Target, Angel homolog 2 from a percomorph fish (possibly a single domain of the protein): MSYNILSQELLQDNAYLYRHCDPGILPWNHRLPNLLAEIKQHDADILCLQEVQEDHYENQIKPALLTLGYQCEYKKRTGSKPDGCAIVFKSSRLSLLSSNPIEFLCPGDTLLDRDNVGLVLLLQPHDAASSSGRPTSICVANTHLLYNPRRGDIKLAQLAILLAEISRFSRPPNGSSSPVVLCGDFNSTPLSPLYRFLTTGRLNYSGLKIGSVSGQENSPRGQRLLPSPIWSHSLGIDHQCQYRNEPAAAASKEGASSEPSTPDPETKAEFKRLRIEHNLNLRSTYQHLLPPNGRPEITTHHSRTALTVDYIMYTPDTVTYPNGRGLHLLGRLSLVGQAELEEVNGLPNHHHSSDHLPLLARFRLCR
Starting binder, a 70-residue minibinder: MTDLSLSPRLTARLRKKDGIVQLDAIVNGELVRKSKKLDSSSDSSSSNSLIFQLRAEDDNGRIQIFDIFN

In silico complex, binder last:
């Protein structure tokens, strides 16, 4: 399950977005019971939450989730930002192997100066013995990317860090690859360059303006082109969204020298081609169009917008990985279109206490 | 044969035999049965095809739609 629950501080700071709402449904004391009731009703094994305010998390949300049998991992945004991301899971069904909080803020980096975060867990299902007798793990990631529609350069740099961390934990050099479940609010629409990069593993950004990356606006501003490279070489992440030095090659390079501060000719050619890549092989659980008529699915709705920005992405079972397993999609909770949300006066409303809808999917881990 | 639970109120079983997919589900405590004949032309890419939709009520009597895949 993935759910942006709308932090109370962000609701209050952006009150103009909620003028369509009954004012009686906006207080946290009304919203919290409804959010917890939705979480309890769906009873997901794994839940990714965005916009979780730290004080509400520690005093109210975490205690309630513990009572429901969840083990909880949390990362607050950097600086003075009050909210963050959580991943919670049924401790009766999964064990935590590692918890890896990610800060996209890089001190001294002029691009990566925002407080957004991610969280990557390595989880072991209790019943997931492979045919080889080795335990199988699932890599679960959650994020909330930068909102600003005009800073697609920052969004892609944040995403590159997240993909590098997912690759590091899901594809160890000496072990089996783990299937990935990537949840979050990406602040990017299904027809956007960022979304195409996620789902295809490739982006040619030649002629791409920074305001056109996310697809959040019909007439995008941010008229400068994406720079080449998009992020600094000092970040240590290559054009394939991996940390430099393959595990065996890293051992050789560490023993050989410190000289690879200069890109090789192939790396220079890739920068000239204006291309980034990843190899995680991610599929969306949602097709972004409602059957049978192909109306757009909506994940967020307020007085200004009705968009899809929330996703559950996964490693499909149709691709063979060395010593790895994929996931088979069994079912999902259907989204709705704009017409259905207008009938209930948008979001939040008396039934849904966020300006986002929850996403829910069921997978089988293939053996 | 595939067992799935999308919520505590929706459990389902899929059976595939002779190009026919049969769904036996319990939705809000009631039995629901559906069947669909699969097209043979979709055999290699159909593992992610939507085959059924189930309507269930939430705690507030609101309709939720669940999509079921092959």
């Amino acid at each position: 399950m993935s759910y942006n629950i709308l932090s109370q501080e962000l609701l209050q700071d952006n009150a103009y977005l909620y003028r369509h709402c009954d004012p009686g449904i906006l207080p946290w004391n009304h919203r919290l019971p409804n959010l917890l009731a939705e979480i309890k009703q769906h009873d997901a094994d794994i839940l990714c939450l965005q916009e979780v305010q730290e004080d509400h998390y520690e005093n109210q949300i975490k205690p309630a989730l513990l009572t429901l049998g969840y083990q909880c991992e949390y990362k607050k945004r950097t600086g003075s930002k009050p909210d963050g991301c959580a991943i919670v899971f049924k401790s009766s069904r999964l064990s935590l192997l590692s918890s890896n909080p990610i800060e996209f803020l890089c001190p001294g980096d002029t691009l990566l100066d925002r407080d957004n975060v991610g969280l990557v867990l390595l989880l072991q299902p209790h019943d997931a013995a492979s045919s080889s007798g080795r335990p199988t793990s699932i890599c679960v990631a959650n994020t909330h990317l930068l909102y600003n529609p005009r800073r697609g350069d920052i969004k892609l740099a944040q995403l590159a860090i997240l993909l590098a961390e997912i690759s590091r934990f899901s594809r160890p050099p000496n072990g089996s690859s783990s299937p990935v479940v990537l949840c979050g609010d990406f602040n990017s629409t299904p027809l956007s360059p960022l979304y195409r990069f996620l789902t295809t593993g490739r982006l040619n950004y030649s002629g791409l303006k920074i305001g056109s990356v996310s697809g959040q606006e019909n007439s995008p501003r941010g008229q400068r082109l994406l720079p080449s490279p998009i992020w600094s070489h000092s970040l240590g992440i290559d054009h394939q969204c991996q940390y430099r030095n393959e595990p065996a090659a890293a051992a050789s390079k560490e023993g050989a020298s410190s000289e690879p501060s200069t890109p090789d000719p192939e790396t220079k050619a890739e920068f000239k081609r204006l291309r980034i890549e990843h190899n995680l092989n991610l599929r969306s659980t949602y097709q972004h169009l409602l059957p049978p008529n192909g109306r757009p699915e909506i994940t967020t709705h307020h007085s200004r917008t009705a968009l899809t920005v929330d996703y559950i992405m996964y490693t499909p079972d149709t691709v063979t990985y060395p010593n790895g397993r994929g996931l088979h999609l069994l079912g999902r909770l259907s989204l709705v279109g704009q017409a259905e949300l207008e009938e209930v006066n948008g979001l939040p409303n008396h039934h849904h206490s966020s300006d986002h809808l929850p996403l829910l999917a069921r997978f089988r881990l293939c053996r | 044969m595939t067992d799935l639970s999308l919520s505590p109120r929706l459990t389902a079983r899929l059976r595939k035999k002779d190009g026919i997919v049969q769904l036996d589900a319990i939705v809000n405590g009631e039995l629901v049965r559906k069947s669909k004949k699969l097209d043979s032309s979709s055999d290699s890419s159909s593992s992610n095809s939507l085959i059924f939709q189930l309507r269930a009520e939430d705690d507030n009597g609101r309709i939720q739609i669940f999509d079921i895949f092959n």

The binder meets the target mainly through two of its strands. In strand 6, the backbones of I65, D67 and F69 hydrogen-bond with the backbones of target residues S334, R332 and L330. The side chain of F69 lies on target residues L329 to R332, F66 and Q64 rest against target L333, and D67 forms a salt bridge with target R332. In strand 1, T2 hydrogen-bonds to target R364, L4 covers target L330, L6 touches target G331 and R362, and the backbone of S5 bonds to R362. At the edges, binder P8 leans on target D43, L50 on P291 and R62 on H351. The site thus combines a greasy patch around L329, L330 and L333 with arginines, histidines and the polar stretch Q41 to D43.

All structures and outcomes here are computed, not measured: a model's rating of each predicted interface, rather than an assay, says whether a mutant gains or loses. The baseline is the best design so far, at first the starting binder.

## S5Y, F69Y and N70D

This mutant combines S5Y and F69Y on the two contact strands with N70D at the C-terminus. The modelled interaction gets weaker, and the baseline stays. Y5 keeps the backbone bond to target R362 and adds a hydrogen bond to D43. Y69 still covers L329, L330 and R332 and gains a hydrogen bond to R332, but loses its contact with G331. D70 keeps the backbone bond to H328. Two new polar bonds therefore do not pay off. One possible reason is that the tyrosine hydroxyl at position 69 brings polarity to a largely nonpolar patch, though the three mutations are not separated.

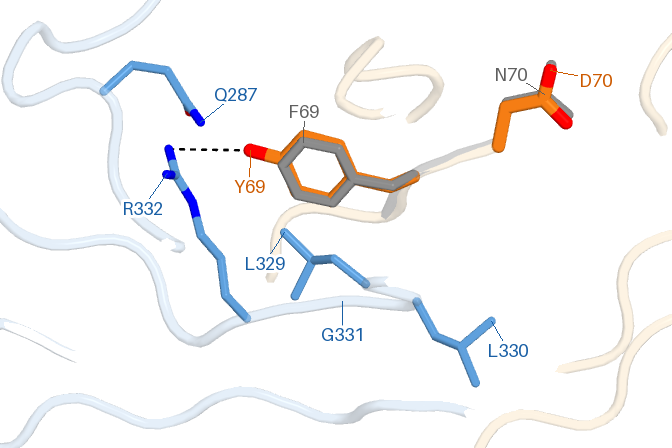
Close-up of F69Y and N70D, with the old side chains in gray, the new ones in orange and target residues Q287, L329, L330, G331 and R332 in blue. Only one of the repeated predictions is pictured each time, with dashes for its possible hydrogen bonds; the text follows the consensus of the predictions, so the two can differ.

## I68T and F69V

Here two neighbors in strand 6 change, I68T and F69V. The modelled interaction becomes much weaker, so neither mutation is kept. I68 makes only slight contact with target L330 and G331, and T68 retains a trace of the contact with L330. V69 keeps its backbone pairing with L330 and still touches L329 and L330, but no longer reaches G331 or R332. Elsewhere, binder S47 and N48 gain hydrogen bonds around target R283 to Q287, while P8 loses D43 and Q64 loses L333. Valine is nonpolar but much smaller than phenylalanine, so lost coverage of the patch probably contributes.

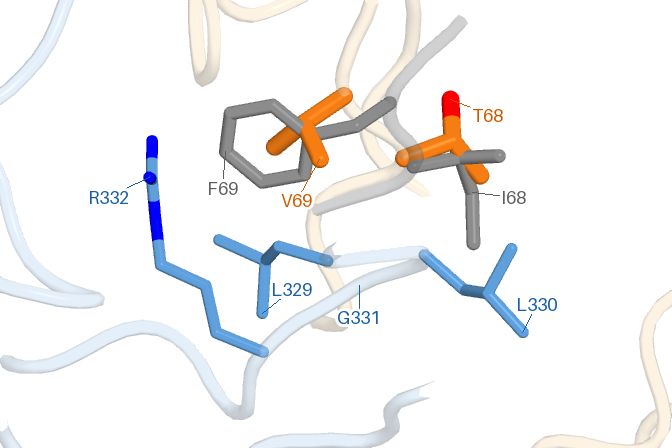
Close-up of I68T and F69V, with target residues L329, L330, G331 and R332.

## S5K and R62E

S5K puts a positive charge on strand 1, and R62E reverses the charge at the start of strand 6. The modelled interaction is essentially unchanged, and the baseline stands. K5 keeps the backbone bond to target R362, and its side chain finds no partner. E62 still rests on H351 and adds a hydrogen bond to H352, while binder N60 gains contact and a hydrogen bond with H351. Both charges can perhaps be accommodated beside the histidines, although the extra contacts bring no clear benefit.

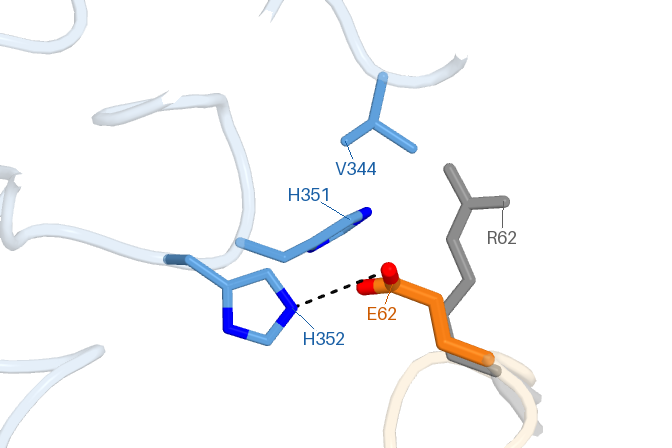
Close-up of R62E, with target residues V344, H351 and H352.

## L4M, D58A and F69E

This mutant carries L4M, D58A and F69E. The modelled interaction is much weaker than that of the baseline, which remains in place. M4 still covers target L330, and position 58 touches Q41 only lightly before and after. E69 keeps the backbone pairing with L330, stays against L329, L330 and R332, and gains a salt bridge with R332. Contacts from Q64 to L333 and from the backbone of N70 to H328 disappear. A likely cost is the charge that E69 sets against two leucines, which the new salt bridge may not repay.

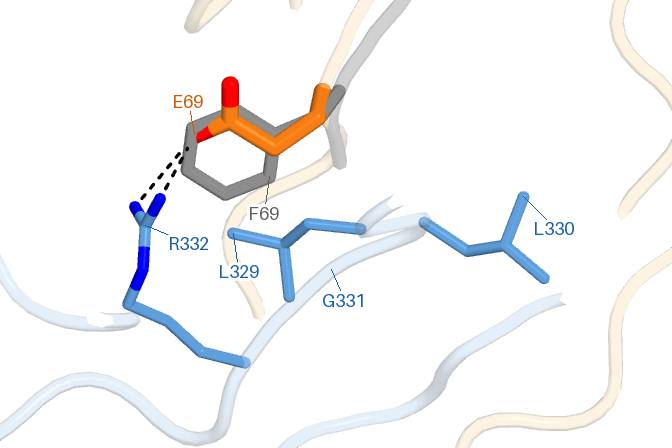
Close-up of F69E, with target residues L329, L330, G331 and R332.

## L6F, Q64T and F66L

L6F enlarges a strand 1 side chain, while Q64T and F66L shrink two in strand 6. The modelled interaction gets much weaker, and the baseline is retained. F6 keeps target G331 and R362 and adds R332 and L360. T64, however, loses the hydrogen bond to Q41 and most of the contact with L333, and L66 gives up L333 for a slight touch on R332. The smaller side chains at 64 and 66 probably leave L333 poorly covered, though the share of each mutation is unknown.

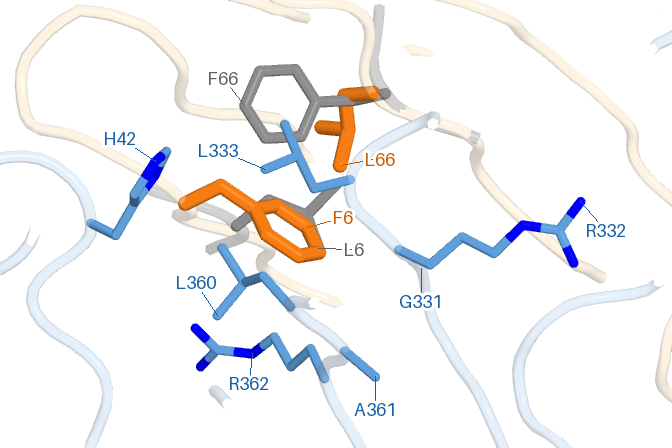
Close-up of L6F and F66L, with target residues H42, G331, R332, L333, L360, A361 and R362.

## S5K, S7D and Q53R

S5K returns, now with S7D near the end of strand 1 and Q53R on strand 5. The modelled interaction gets stronger, and all three mutations enter the baseline. K5 again shows only its backbone bond to target R362. S7 had touched Q41 and H42 slightly, whereas D7 hydrogen-bonds to H42 and rests against it. R53 turns a faint contact with P291 into a fuller one and adds a hydrogen bond to S334. Binder R9 gains contact with Q41, as Q64 loses its bond there. The longer, charged side chains at 7 and 53 plausibly help by reaching polar partners, but the gain belongs to the set.

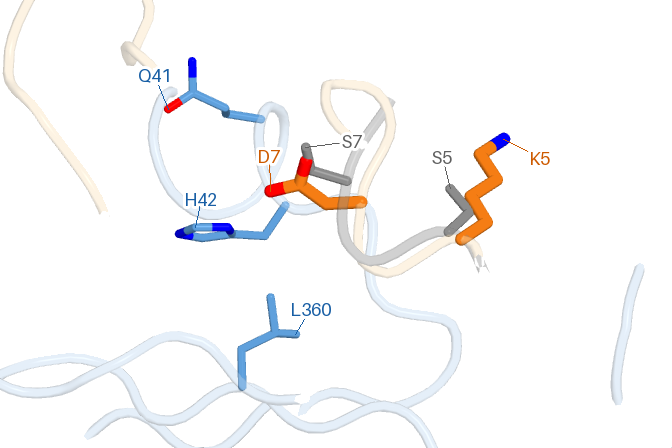
Close-up of S5K and S7D, with target residues Q41, H42 and L360.

## D3L, P8I and I65F

D3L, P8I and I65F all introduce nonpolar side chains. The modelled interaction is much weaker, and the baseline does not change. In the baseline, D3 has no lasting target contact, P8 leans on target D43, and I65 touches S334 while pairing with its backbone. The model cannot place this mutant reliably, so no new contacts can be read. Nonpolar bulk may be poorly suited to the polar neighbors D43 and S334, but nothing here shows which mutation does the damage.

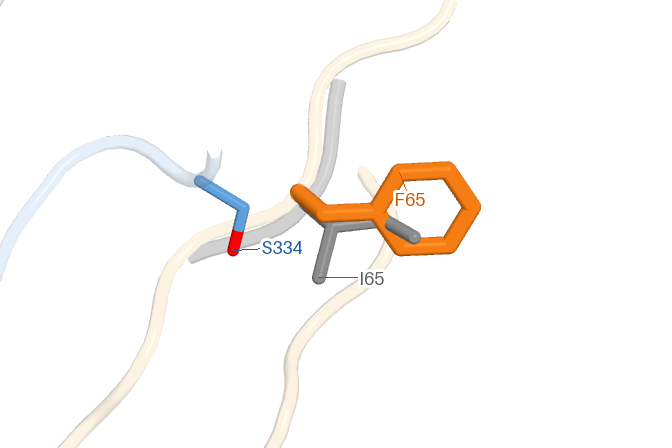
Close-up of I65F, with target residue S334.

## L4Q, S46D and R62E

This mutant joins L4Q on strand 1, S46D in a loop and R62E on strand 6. It leaves the modelled interaction much weaker, and the baseline holds. There, L4 covers target L330 and R362, S46 grazes R283, and R62 rests on H351 and hydrogen-bonds to H352. The mutant has no dependable predicted placement, so its own contacts are unknown. Replacing a nonpolar leucine with a polar glutamine beside L330 is a plausible cost. R62E made little difference earlier, but alongside other mutations.

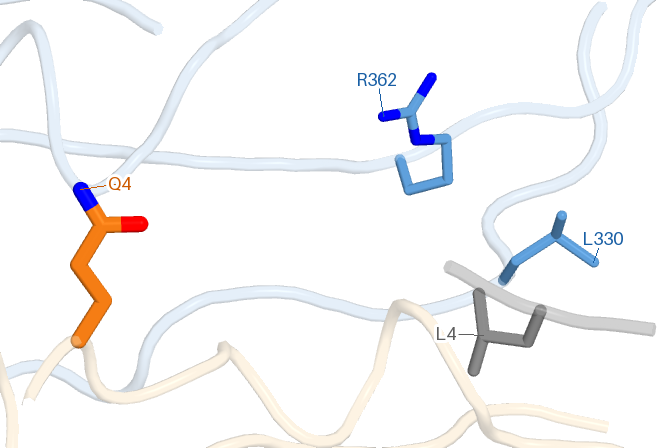
Close-up of L4Q, with the variant laid onto the earlier design's pose and target residues L330 and R362.

## K5T, R62Q and F66Y

K5T and R62Q remove two positive charges, and F66Y adds a hydroxyl. The modelled interaction gets weaker, and none of the three is adopted. T5 keeps the backbone bond to target R362. Q62 still rests on H351 but loses the hydrogen bond to H352. Y66 holds its place against L333, so contact alone does not explain a loss at that position. The missing bond to H352 is one possible contributor.

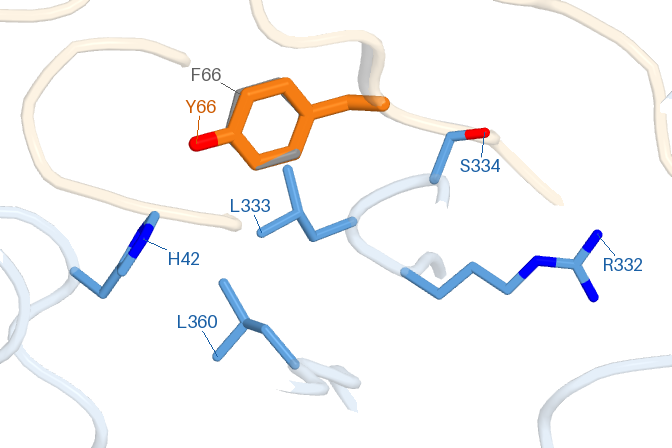
Close-up of F66Y, with target residues H42, R332, L333, S334 and L360.

## R9T, R62E and I65L

R9T shortens a loop side chain, R62E reverses a charge, and I65L exchanges one nonpolar residue for another of the same size. The modelled interaction becomes much weaker, and the baseline remains. It has R9 against target Q41, R62 on H351 and H352, and I65 on S334 with paired backbones. No trustworthy pose emerges for the mutant, so the fate of these contacts is unknown. Losing the long, charged R9 may matter, but the contacts cannot settle it.

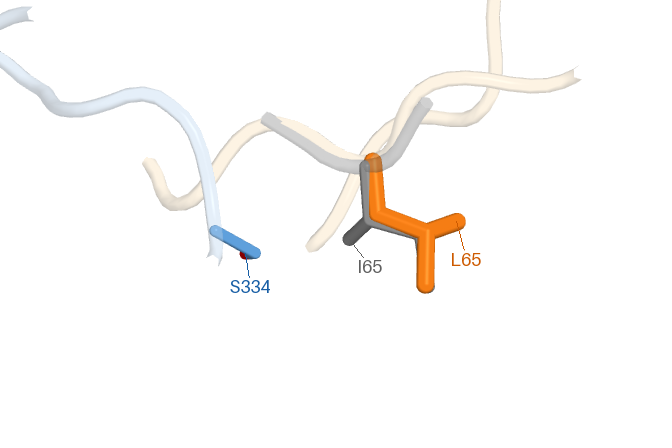
Close-up of I65L, with target residue S334.

## P8F, N48H and D67E

P8F and N48H alter two loops, while D67E lengthens an acid on strand 6. The modelled interaction is much weaker, and the baseline is kept. F8 moves from target D43 to Q41. H48 exchanges hydrogen bonds to Y314 and H328 for one to R283. E67 keeps the backbone pairing and salt bridge with R332 and also touches S334, but R53 loses its hydrogen bond to S334. A nonpolar ring at position 8 is probably a poor match for this polar stretch, though the other mutations may contribute.

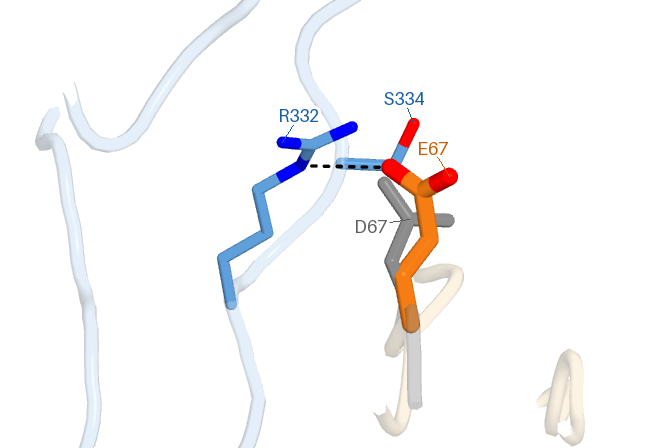
Close-up of D67E, with target residues R332 and S334.

## D67L and F69Y

Two strand 6 residues change here: D67L and F69Y. The modelled interaction gets weaker, so the baseline stands. L67 keeps its backbone pairing with target R332 and touches both R332 and S334, but the salt bridge is gone. Y69 retains every contact of F69 and adds a hydrogen bond to R332. R53 meanwhile loses P291 and S334. The lost negative charge opposite R332 is a reasonable explanation, without excluding a cost from the tyrosine.

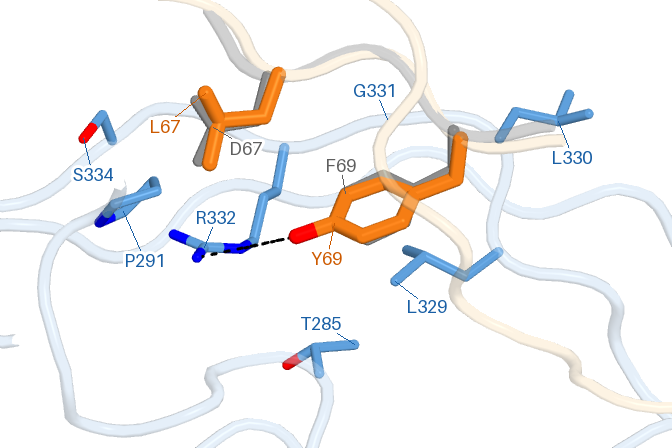
Close-up of D67L and F69Y, with target residues T285, P291, L329, L330, G331, R332 and S334.

## P8N and S46D

P8N puts a polar side chain just after strand 1, and S46D adds a negative charge to a loop. The modelled interaction gets stronger, and both mutations join the baseline. P8 only leans on target D43. N8 keeps that contact, touches Q41, pairs with its backbone and hydrogen-bonds to the backbone of K40. Nearby, K5 gains a salt bridge with D43, and D7 now touches Q41. D46 contacts R283 as lightly as S46 did. A polar residue at position 8 plausibly suits this polar stretch, though S46D may also contribute.

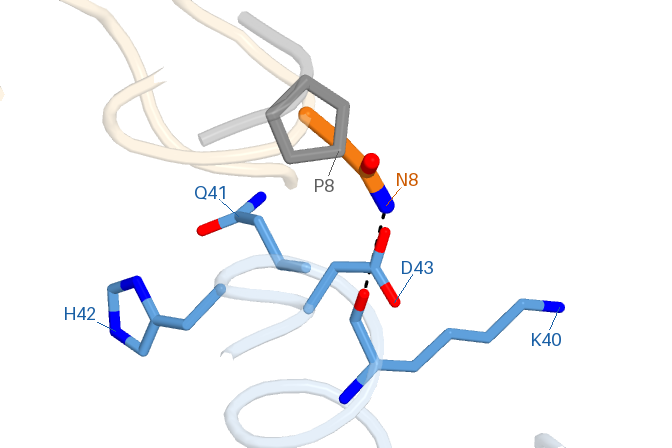
Close-up of P8N, with target residues K40, Q41, H42 and D43.

## T2E, N48Y and D67E

This mutant brings together T2E on strand 1, N48Y in a loop and D67E on strand 6. The modelled interaction gets much weaker, and the baseline is unchanged. E2 replaces a hydrogen bond to target R364 with a salt bridge. Y48 keeps its bond to Y314 and spreads over R283 and L329. E67 keeps R332 and adds a hydrogen bond to S334. Against these gains, D7 loses H42 and L6 loses G331. The loss of D7's polar contact may matter, but the contacts do not really account for so large a drop.

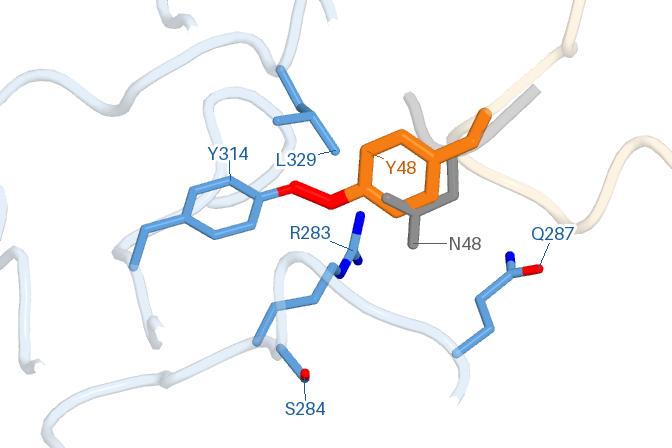
Close-up of N48Y, with target residues R283, S284, Q287, Y314 and L329.

## The best design

The best design carries S5K, S7D, P8N, S46D and Q53R, and its modelled interaction is much stronger than that of the starting binder.

Final binder: MTDLKLDNRLTARLRKKDGIVQLDAIVNGELVRKSKKLDSSSDSSDSNSLIFRLRAEDDNGRIQIFDIFN

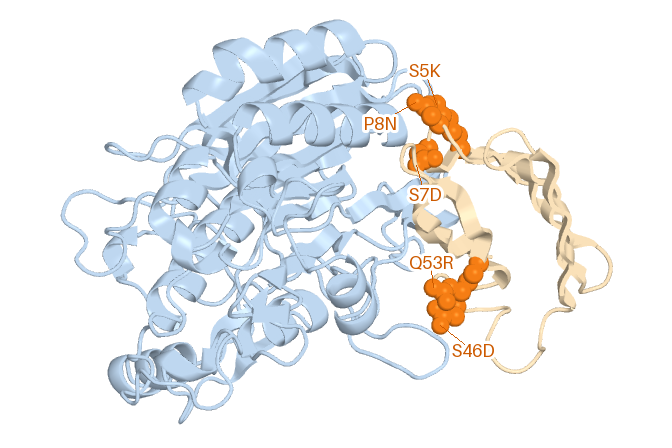
The whole final complex, with the target in pale blue, the binder in pale orange and the side chains that differ from the start as orange spheres.

## What this target wants from a binder

The predictions favor a nonpolar strand 6 core with an acid in its midst. Position 69 favors phenylalanine over target L329 to R332: mutants with tyrosine, valine or glutamate there all score worse, always in company. Phenylalanine also looks best at 66, against L333. Position 65 is best left as isoleucine, since both mutants that change it lose their reliable pose. Position 67 favors aspartate opposite R332; leucine loses the salt bridge, and glutamate keeps it yet appears only in much weaker mutants.

At the end of strand 1, polar and charged side chains are favored: lysine at 5 near D43, aspartate at 7 for H42, and asparagine at 8 for K40 to D43. Isoleucine and phenylalanine at 8 occur only in weaker mutants. Arginine at 53 suits P291 and S334. These gains came in sets, so individual credit is uncertain, especially for S46D, which also appears in a failed combination. Position 62 is ambiguous, as glutamate is neutral once and part of much weaker mutants twice.

The predictions advise against polar or undersized replacements on the leucine patch, and against nonpolar bulk beside Q41 and D43. They also caution against counting contacts: several mutants gain hydrogen bonds or salt bridges and still score worse.